# A nanobody against a DUF1697 domain-containing protein

The target was a DUF1697 domain-containing protein from Micrococcales, possibly a single domain of it.

Target sequence: MTAYVALLFAVNVGGRSVPSTALRALSAELGFAGGRTVVNSGNLVVAAGSSGATSADDVGRLVRAGVAERFGVDATVAVLATERLAEVLEANPFTGTARETPARVQVLVGERDVDADGVARLAAEHAGPEEIAAAQGVLYVTYPDGIGRSRLTTTALARAAGTPVTGRNWNTVTRLLATAREVEAPGS

Starting nanobody: QVQLVESGGGLVQAGGSLRLSCAASERTFSDYNMGWFRQAPGKEREFVAAINWSGDDTDYADSVKGRFTISRDNNKNTISLQMNSLKPEDTAVYYCAAFDADSMHYTESAVNHWGQGTQVTVSS

Predicted structure:
């Protein structure tokens, strides 16, 4: 069975609350199978089960609606099937940083594919130490001086991408892929 | 829900050391990036240090780099802040904080849960 990774934007910050335990319970109520969460940043891994979902877009619509109804939070949701997430990880141009300091590599995902030309323009114009690239419809950013010292804002990244984006560091996306494969495994 | 309780505060002479601890509820500690903020009398609360959920990356305010070390023990659901070479300007209430695991910035607005705070006073 195919697993999907649903990434909720901007939950559990700024007064919005979608607890992981409740998100897992919601996934079962929506008819999804094998619901798991990864860390606290709004990462749900499911199989379609009896939900009626037949695509990543279906999963996104169902999760967004369920989250709004259950938690009163209208959160954008980006959804990747397992094989697409694997392709995203393989396409990471910053493999050295991902190996040495994985927390300092972010993968940023939108509801739509990012504008690769917009990202390339930002990368060419950016004067700071961060490295920026697009591949497979997503953004990759390194933060060599750590995130807290960076002047590269999420607003600037979203503008270049042409869509709102949500970021997950390399430790998180690696765990998401492993979790998605566990959900796909027989007898798991 | 994580609940955070700080300990280890107190009075210390300049040049001395203290170790702060923050105990968290067991269930979800390893889901969070963790950190410390501080607030001196009459000042805004400011970032001090953070450590990511997997424990392999840390960040520090410039004012404490080389003097303070943050660590975590996911088996005991604790984080610690080792504070060496303390200065009178380190006098503050220190707050434990839990962040979104994928927060790109360690700001007050990114904090999910706060501790109650513990007082550190550094005398000359």
């Amino acid at each position: 069975m195919t697993a999907y990774v649903a990434l909720l934007f901007a939950v559990n910050v700024g007064g919005r609350s979608v607890p992981s335990t409740a998100l897992r319970a919601l996934s079962a109520e929506l008819g999804f199978a094998g619901g798991r969460t990864v860390v606290n940043s709004g990462n749900l891994v499911v199989a379609a089960g009896s939900s009626g979902a037949t695509s990543a877009d279906d999963v996104g619509r169902l999760v967004r609606a369920g989250v709004a109804e259950r938690f009163g939070v209208d959160a954008t949701v980006a959804v990747l099937a397992t094989e697409r997430l694997a392709e995203v990880l393989e396409a990471n141009p910053f493999t050295g940083t991902a190996r040495e300091t994985p927390a300092r590599v972010q993968v940023l995902v939108g509801e739509r594919d990012v504008d690769a030309d917009g990202v390339a323009r930002l990368a060419a114009e950016h004067a700071g130490p961060e490295e920026i690239a697009a591949a497979q419809g997503v953004l990759y950013v390194t933060y060599p001086d750590g995130i807290g010292r960076s002047r590269l804002t999420t607003t600037a990244l979203a503008r270049a991408a042409g869509t709102p984006v949500t970021g997950r560091n390399w430790n998180t996306v690696t765990r998401l892929l492993a979790t998605a494969r566990e959900v796909e495994a027989p007898g798991s | 829900q994580v609940q955070l309780v700080e300990s280890g505060g107190g009075l210390v002479q300049a040049g001395g050391s203290l170790r702060l601890s923050c105990a968290a509820s067991e269930r979800t500690f390893s889901d969070y990036n963790m950190g410390w903020f501080r607030q001196a009398p009459g000042k805004e609360r400011e970032f001090v240090a953070a450590i990511n959920w997997s424990g392999d990356d840390t960040d520090y305010a410039d004012s404490v780099k080389g003097r303070f070390t943050i660590s975590r023990d996911n088996n005991k659901n604790t984080i610690s802040l080792q504070m060496n070479s303390l200065k009178p300007e380190d006098t503050a209430v220190y707050y434990c904080a839990a962040f979104d695991a994928d927060s790109m910035h360690y700001t007050e607005s990114a904090v999910n849960h706060w501790g109650q705070g513990t007082q550190v006073t550094v005398s000359s």

The site was largely polar. Target loops supplied Asn12, Val39 to Ser41, Ala103, Arg104 and Ile147 to Ser150; strands supplied Gln106 and Gly167 to Asn169; and Asn171, Thr172 and Arg175 were helical. Numbering is sequential along each chain, with no antibody scheme applied.

Every structure and outcome here was computed, and none was measured. The starting nanobody served as the initial running best.

## Round 1: D100Y + A101T + D102K

These CDR3 edits were predicted to impair binding severely. Binder Asp100 had rested on target Ser41, Ala101 on Val39, and Asp102 had hydrogen-bonded to Ser41, Thr172 and the Asn169 backbone. The variant could not be placed reliably. Lysine cannot accept hydrogen bonds through its side chain, a plausible but unisolated cause.

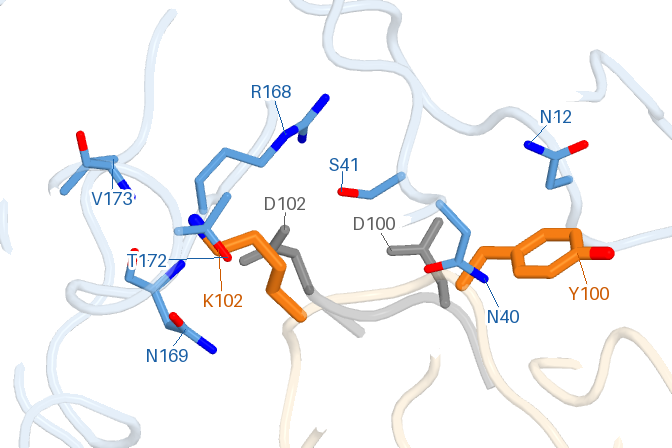
D102K and D100Y laid onto the earlier pose near target Asn12, Ser41 and Thr172, with old side chains gray, new ones orange and target residues blue. Dashes in these pictures mark polar contacts in a single prediction; only those that persist from model to model count as bonds in the text.

## Round 2: N52I + S54V

This CDR2 pair came out far ahead in the prediction and became the running best. Binder Asn52 had only grazed target Ala103, whereas isoleucine packed against it. Val54 traded serine's hydrogen bond to target Asn171 for packing. Nonpolar contact may have suited this patch, though neither edit was tested alone and CDR3 also gained backbone hydrogen bonds.

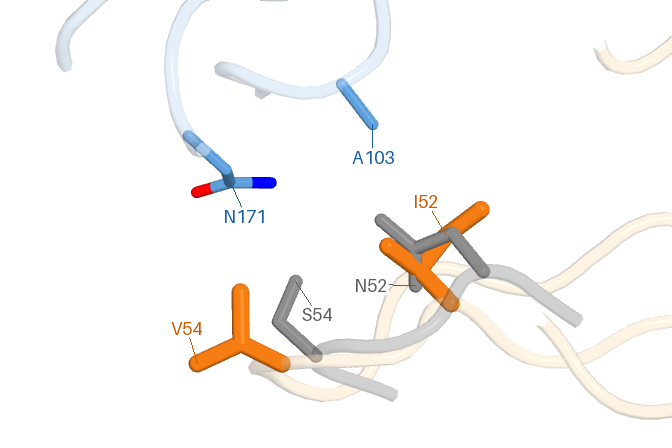
N52I and S54V beside target Ala103 and Asn171.

## Round 3: T58I + D102P + Y106H

Binding was predicted to diminish sharply, and no dependable pose emerged. The backbone of binder Thr58 had bonded to target Arg104, and Tyr106 had lain against Gly148. Proline at 102 removed both the carboxylate and the backbone NH from a heavily bonded position, making it a likely contributor.

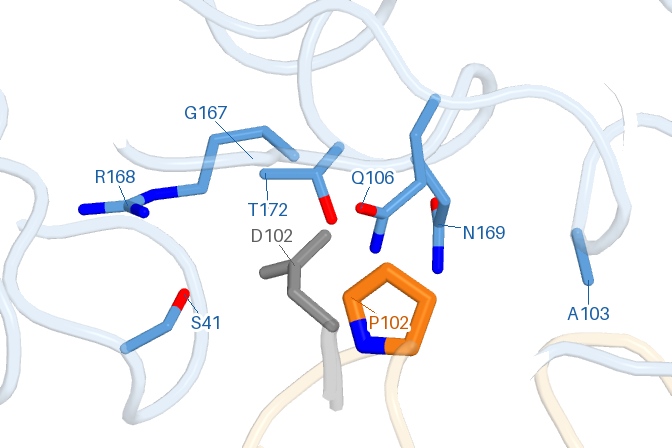
D102P laid onto the earlier pose among target Ser41, Gln106, Asn169 and Thr172.

## Round 4: T58D + D100P + Y106M

This combination also fell far behind in the prediction, with its placement uncertain. It altered the binder residues touching target Arg104 and Gly148 and removed the aspartate bonded to Asn40. Proline may have distorted CDR3, but the edits could not be separated.

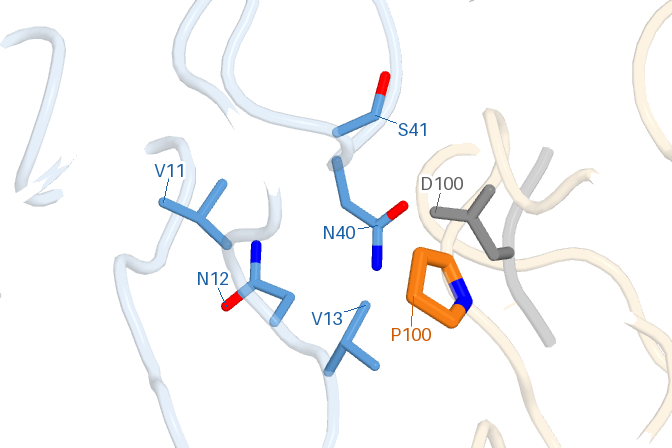
D100P near target Asn12, Asn40 and Ser41.

## Round 5: N112L

This CDR3 edit was predicted to improve binding and was carried forward. Binder Asn112 had hydrogen-bonded to target Asn40 and the Asn12 backbone; leucine packed against Asn12 instead. Binder Asp100 switched its hydrogen bond from Asn40 to Asn12, and the Phe99 backbone bonded to Asn40. Leucine may have supplied useful packing while its neighbors satisfied the polar groups.

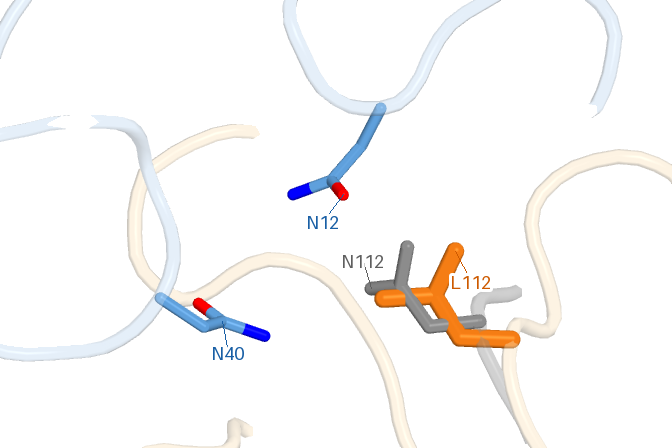
N112L beside target Asn12 and Asn40.

## Round 6: F99L + D100Y

The pair was predicted to impair binding heavily. Binder Leu99 preserved the backbone bond to target Asn40. Tyr100 packed on Val13 and Ser41 but lacked aspartate's hydrogen bond to Asn12. That loss, or the removal of the Phe99 ring, may have outweighed the new packing.

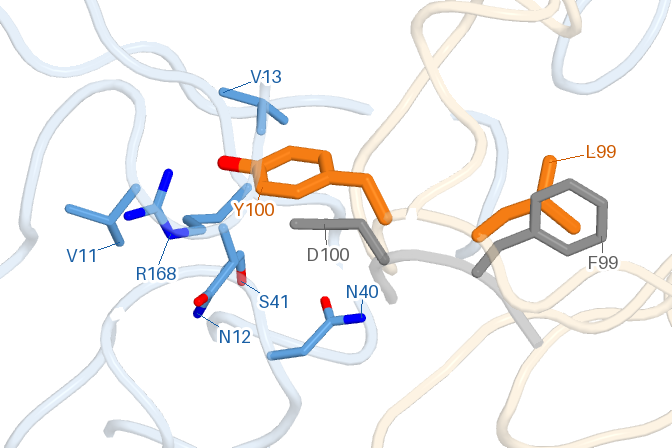
D100Y and F99L near target Asn12, Val13, Asn40 and Ser41.

## Round 7: T107G

The variant came out behind in the prediction. Neither residue at this CDR3 position touched the target consistently, yet binder Asp100, Met104 and His105 all lost packing contacts. Glycine's flexibility may have loosened the loop.

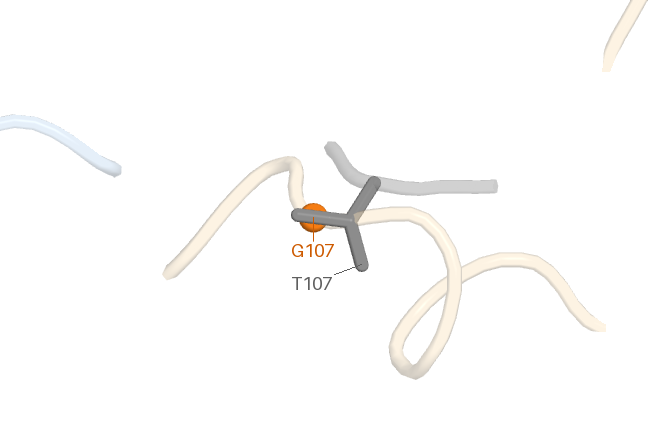
T107G, with no target residue close enough to be drawn.

## Round 8: D31T + L112S

These edits were predicted to diminish binding greatly. In CDR1, Thr31 kept the contact with target Val39 and added packing and a backbone bond with Asn40. Ser112 bonded to the Asn12 backbone in place of leucine's packing, and binder Phe99 and Asp100 lost the hydrogen bonds gained in round 5. Undoing that arrangement probably contributed.

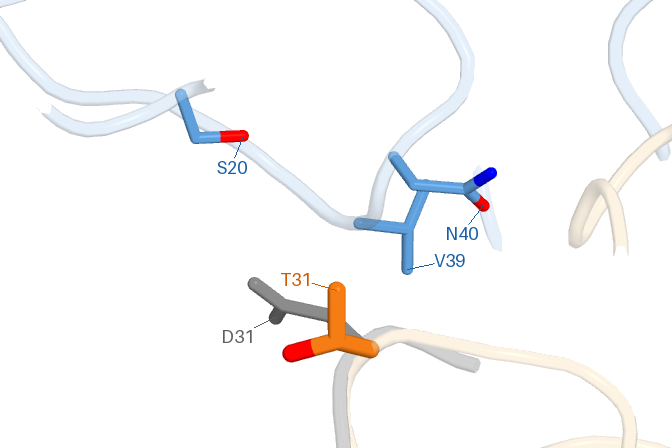
D31T near target Ser20, Val39 and Asn40.

## Round 9: I52G + W53Y + M104V

Together these were predicted to boost binding, giving a new running best. Gly52 gave up isoleucine's contact with target Ala103. Tyr53 retained tryptophan's packing on Val39 and Arg175 and hydrogen-bonded to Thr172. In CDR3, Val104 touched Gln106, whereas methionine had reached Ala103 and Ile147.

Binder Asp56 also regained a bond to target Asn171, and Asp59 met Arg149. Smaller side chains may have let the loops settle more closely, but no single edit could be credited.

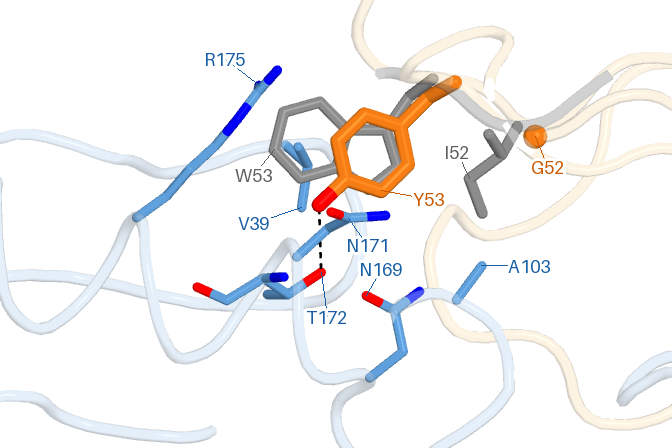
W53Y and I52G near target Val39, Ala103, Thr172 and Arg175.

## Round 10: L112F

Phenylalanine was predicted to impair binding. It merely brushed target Asn12 and Asn40, and binder Asp100 lost its bond to Asn12. Hydrophobicity alone seemed insufficient; leucine's shape probably fitted better.

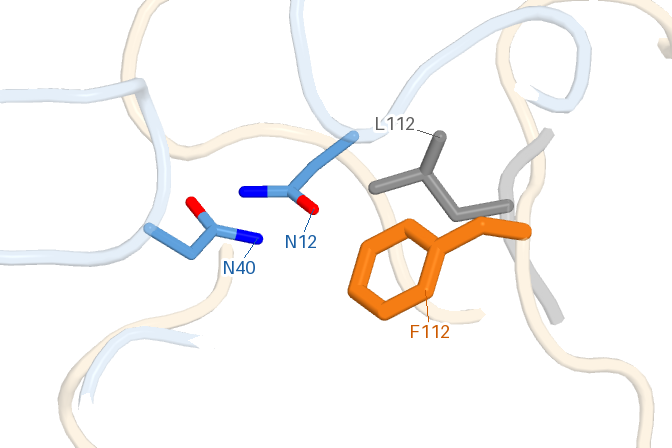
L112F beside target Asn12 and Asn40.

## Round 11: D31W + D102T

This pair came out far behind in the prediction, without a trustworthy pose. Binder Asp31 had packed on target Val39, while Asp102 had bonded to Ser41, Asn169 and Thr172 and lain against Arg168. Short, neutral threonine probably could not reproduce that network, although the bulky tryptophan may have shared the blame.

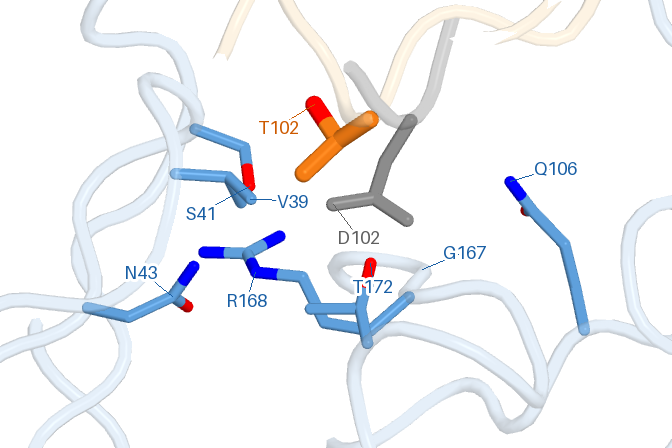
D102T laid onto the earlier pose among target Ser41, Gln106, Arg168 and Thr172.

## Round 12: D57M + D100Y

A large loss of binding was predicted. In CDR2, Met57 extended its packing to target Ile147 but forfeited aspartate's salt bridge with Arg104. Tyr100 spread over Val11 to Val13 without bonding to Asn12, and binder Ala101 lost its backbone bond to Asn169. Broader packing apparently did not repay the lost polar interactions.

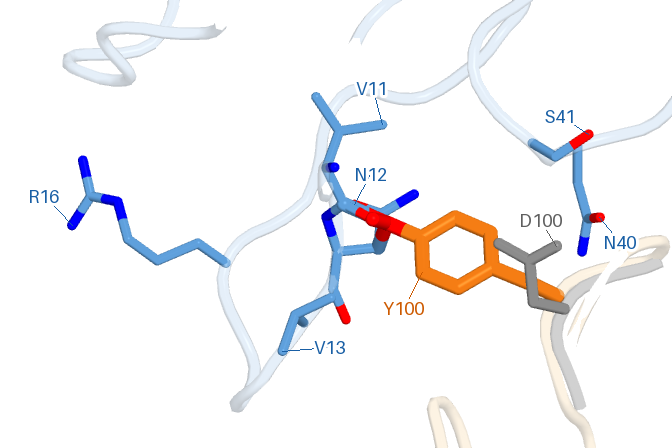
D100Y near target Val11, Asn12, Val13 and Ser41.

## Round 13: D31W + Y32S + V104L

These edits were predicted to impair binding markedly. Binder Trp31 reached beyond target Val39 to Asn40 and Arg175, Ser32 replaced tyrosine's packing on Asn40 with a hydrogen bond, and Leu104 added contact with Tyr143. Binder Asp59 stopped packing on Arg149, but the contacts offered no clear explanation for so large a drop.

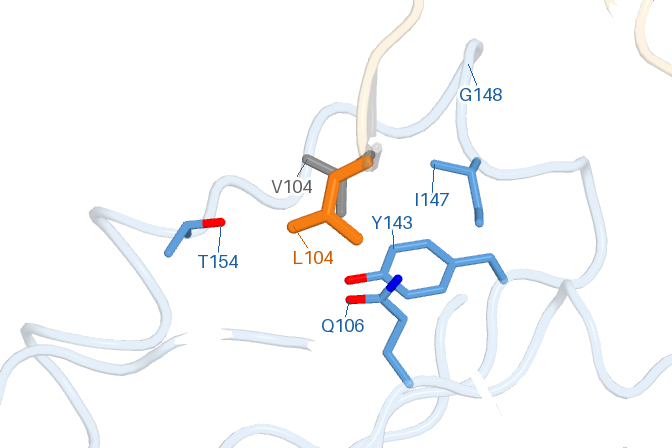
V104L near target Gln106, Tyr143 and Ile147.

## Round 14: L112N

Restoring asparagine was predicted to diminish binding. A hydrogen bond to the target's Asn12 backbone replaced leucine's packing, with no other contacts changing. This reversal supported the inference from round 5 that well-fitted packing mattered more here.

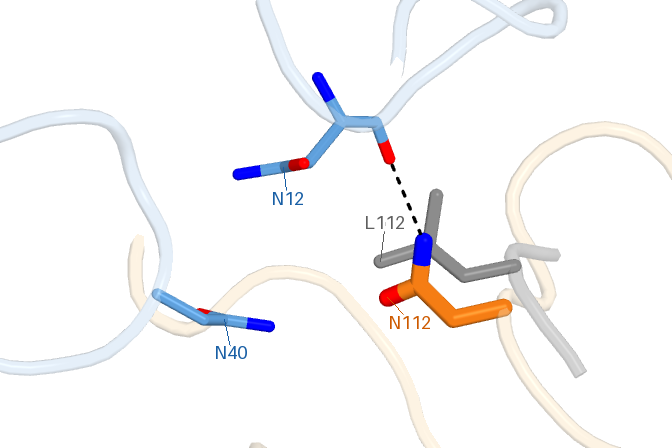
L112N beside target Asn12 and Asn40.

## Round 15: Y53F

Predicted binding was essentially unchanged, and the running best kept tyrosine. Binder Phe53 lost the hydrogen bonds to target Thr172 but still packed on Val39 and Arg175, and added Asn171. The hydroxyl thus appeared dispensable.

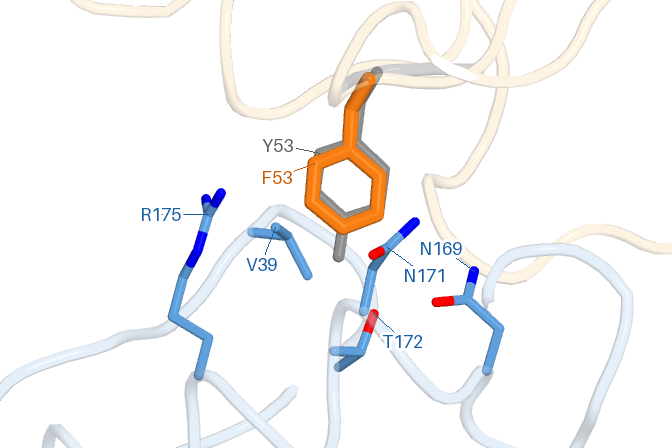
Y53F among target Val39, Asn171, Thr172 and Arg175.

## Round 16: F99H + D100T

The pair came out behind in the prediction. Binder His99 lost the backbone bond to target Asn40, while Thr100 bonded to the Asn12 backbone and packed on Asn40 and Ser41. Binder Tyr32 and Ala101 also lost contacts, suggesting that the disturbance spread.

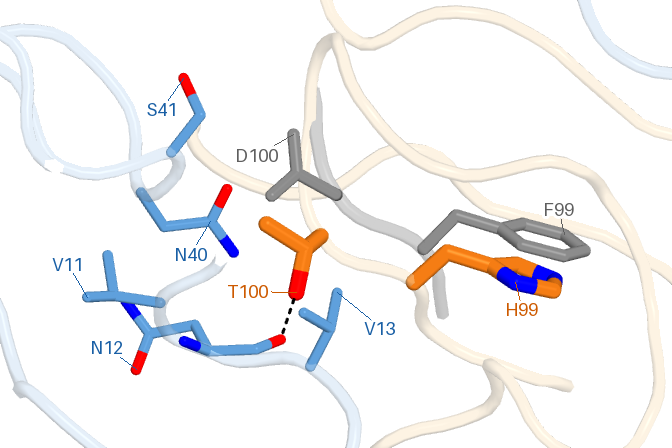
D100T and F99H near target Asn12, Asn40 and Ser41.

## The final design

The overall best was the round 9 design, carrying N52G + W53Y + S54V + M104V + N112L. It came out far ahead of the start in the prediction, with a confidently modelled interface.

Final sequence: QVQLVESGGGLVQAGGSLRLSCAASERTFSDYNMGWFRQAPGKEREFVAAIGYVGDDTDYADSVKGRFTISRDNNKNTISLQMNSLKPEDTAVYYCAAFDADSVHYTESAVLHWGQGTQVTVSS

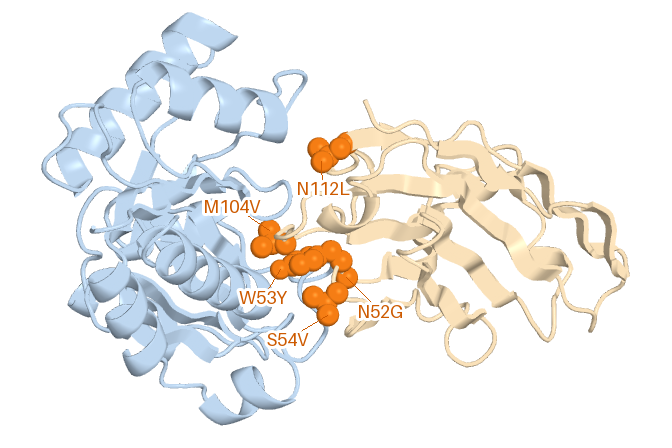
The final complex, with the target pale blue, the binder pale orange and side chains that differ from the start as orange spheres.

## What this target wants from a binder

The predictions favored keeping binder Phe99 to Asp102, with Asp100 bonded to target Asn12, backbone bonds to Asn40, and Asp102 engaging Ser41, Asn169 and Thr172. Every variant replacing either aspartate fell behind, though always with other edits present. Binder Asp57 paired with target Arg104, and Asp59 and Asp62 with Arg149, which suggested retaining acids there.

Around this polar core, the predictions favored leucine at binder position 112 over asparagine or phenylalanine, and accepted either tyrosine or phenylalanine at 53. Gly52, Val54 and Val104 were favored only within combinations. The predictions argued against glycine at 107 and, less conclusively, against proline or bulky residues at 100 and 102 and tryptophan at 31.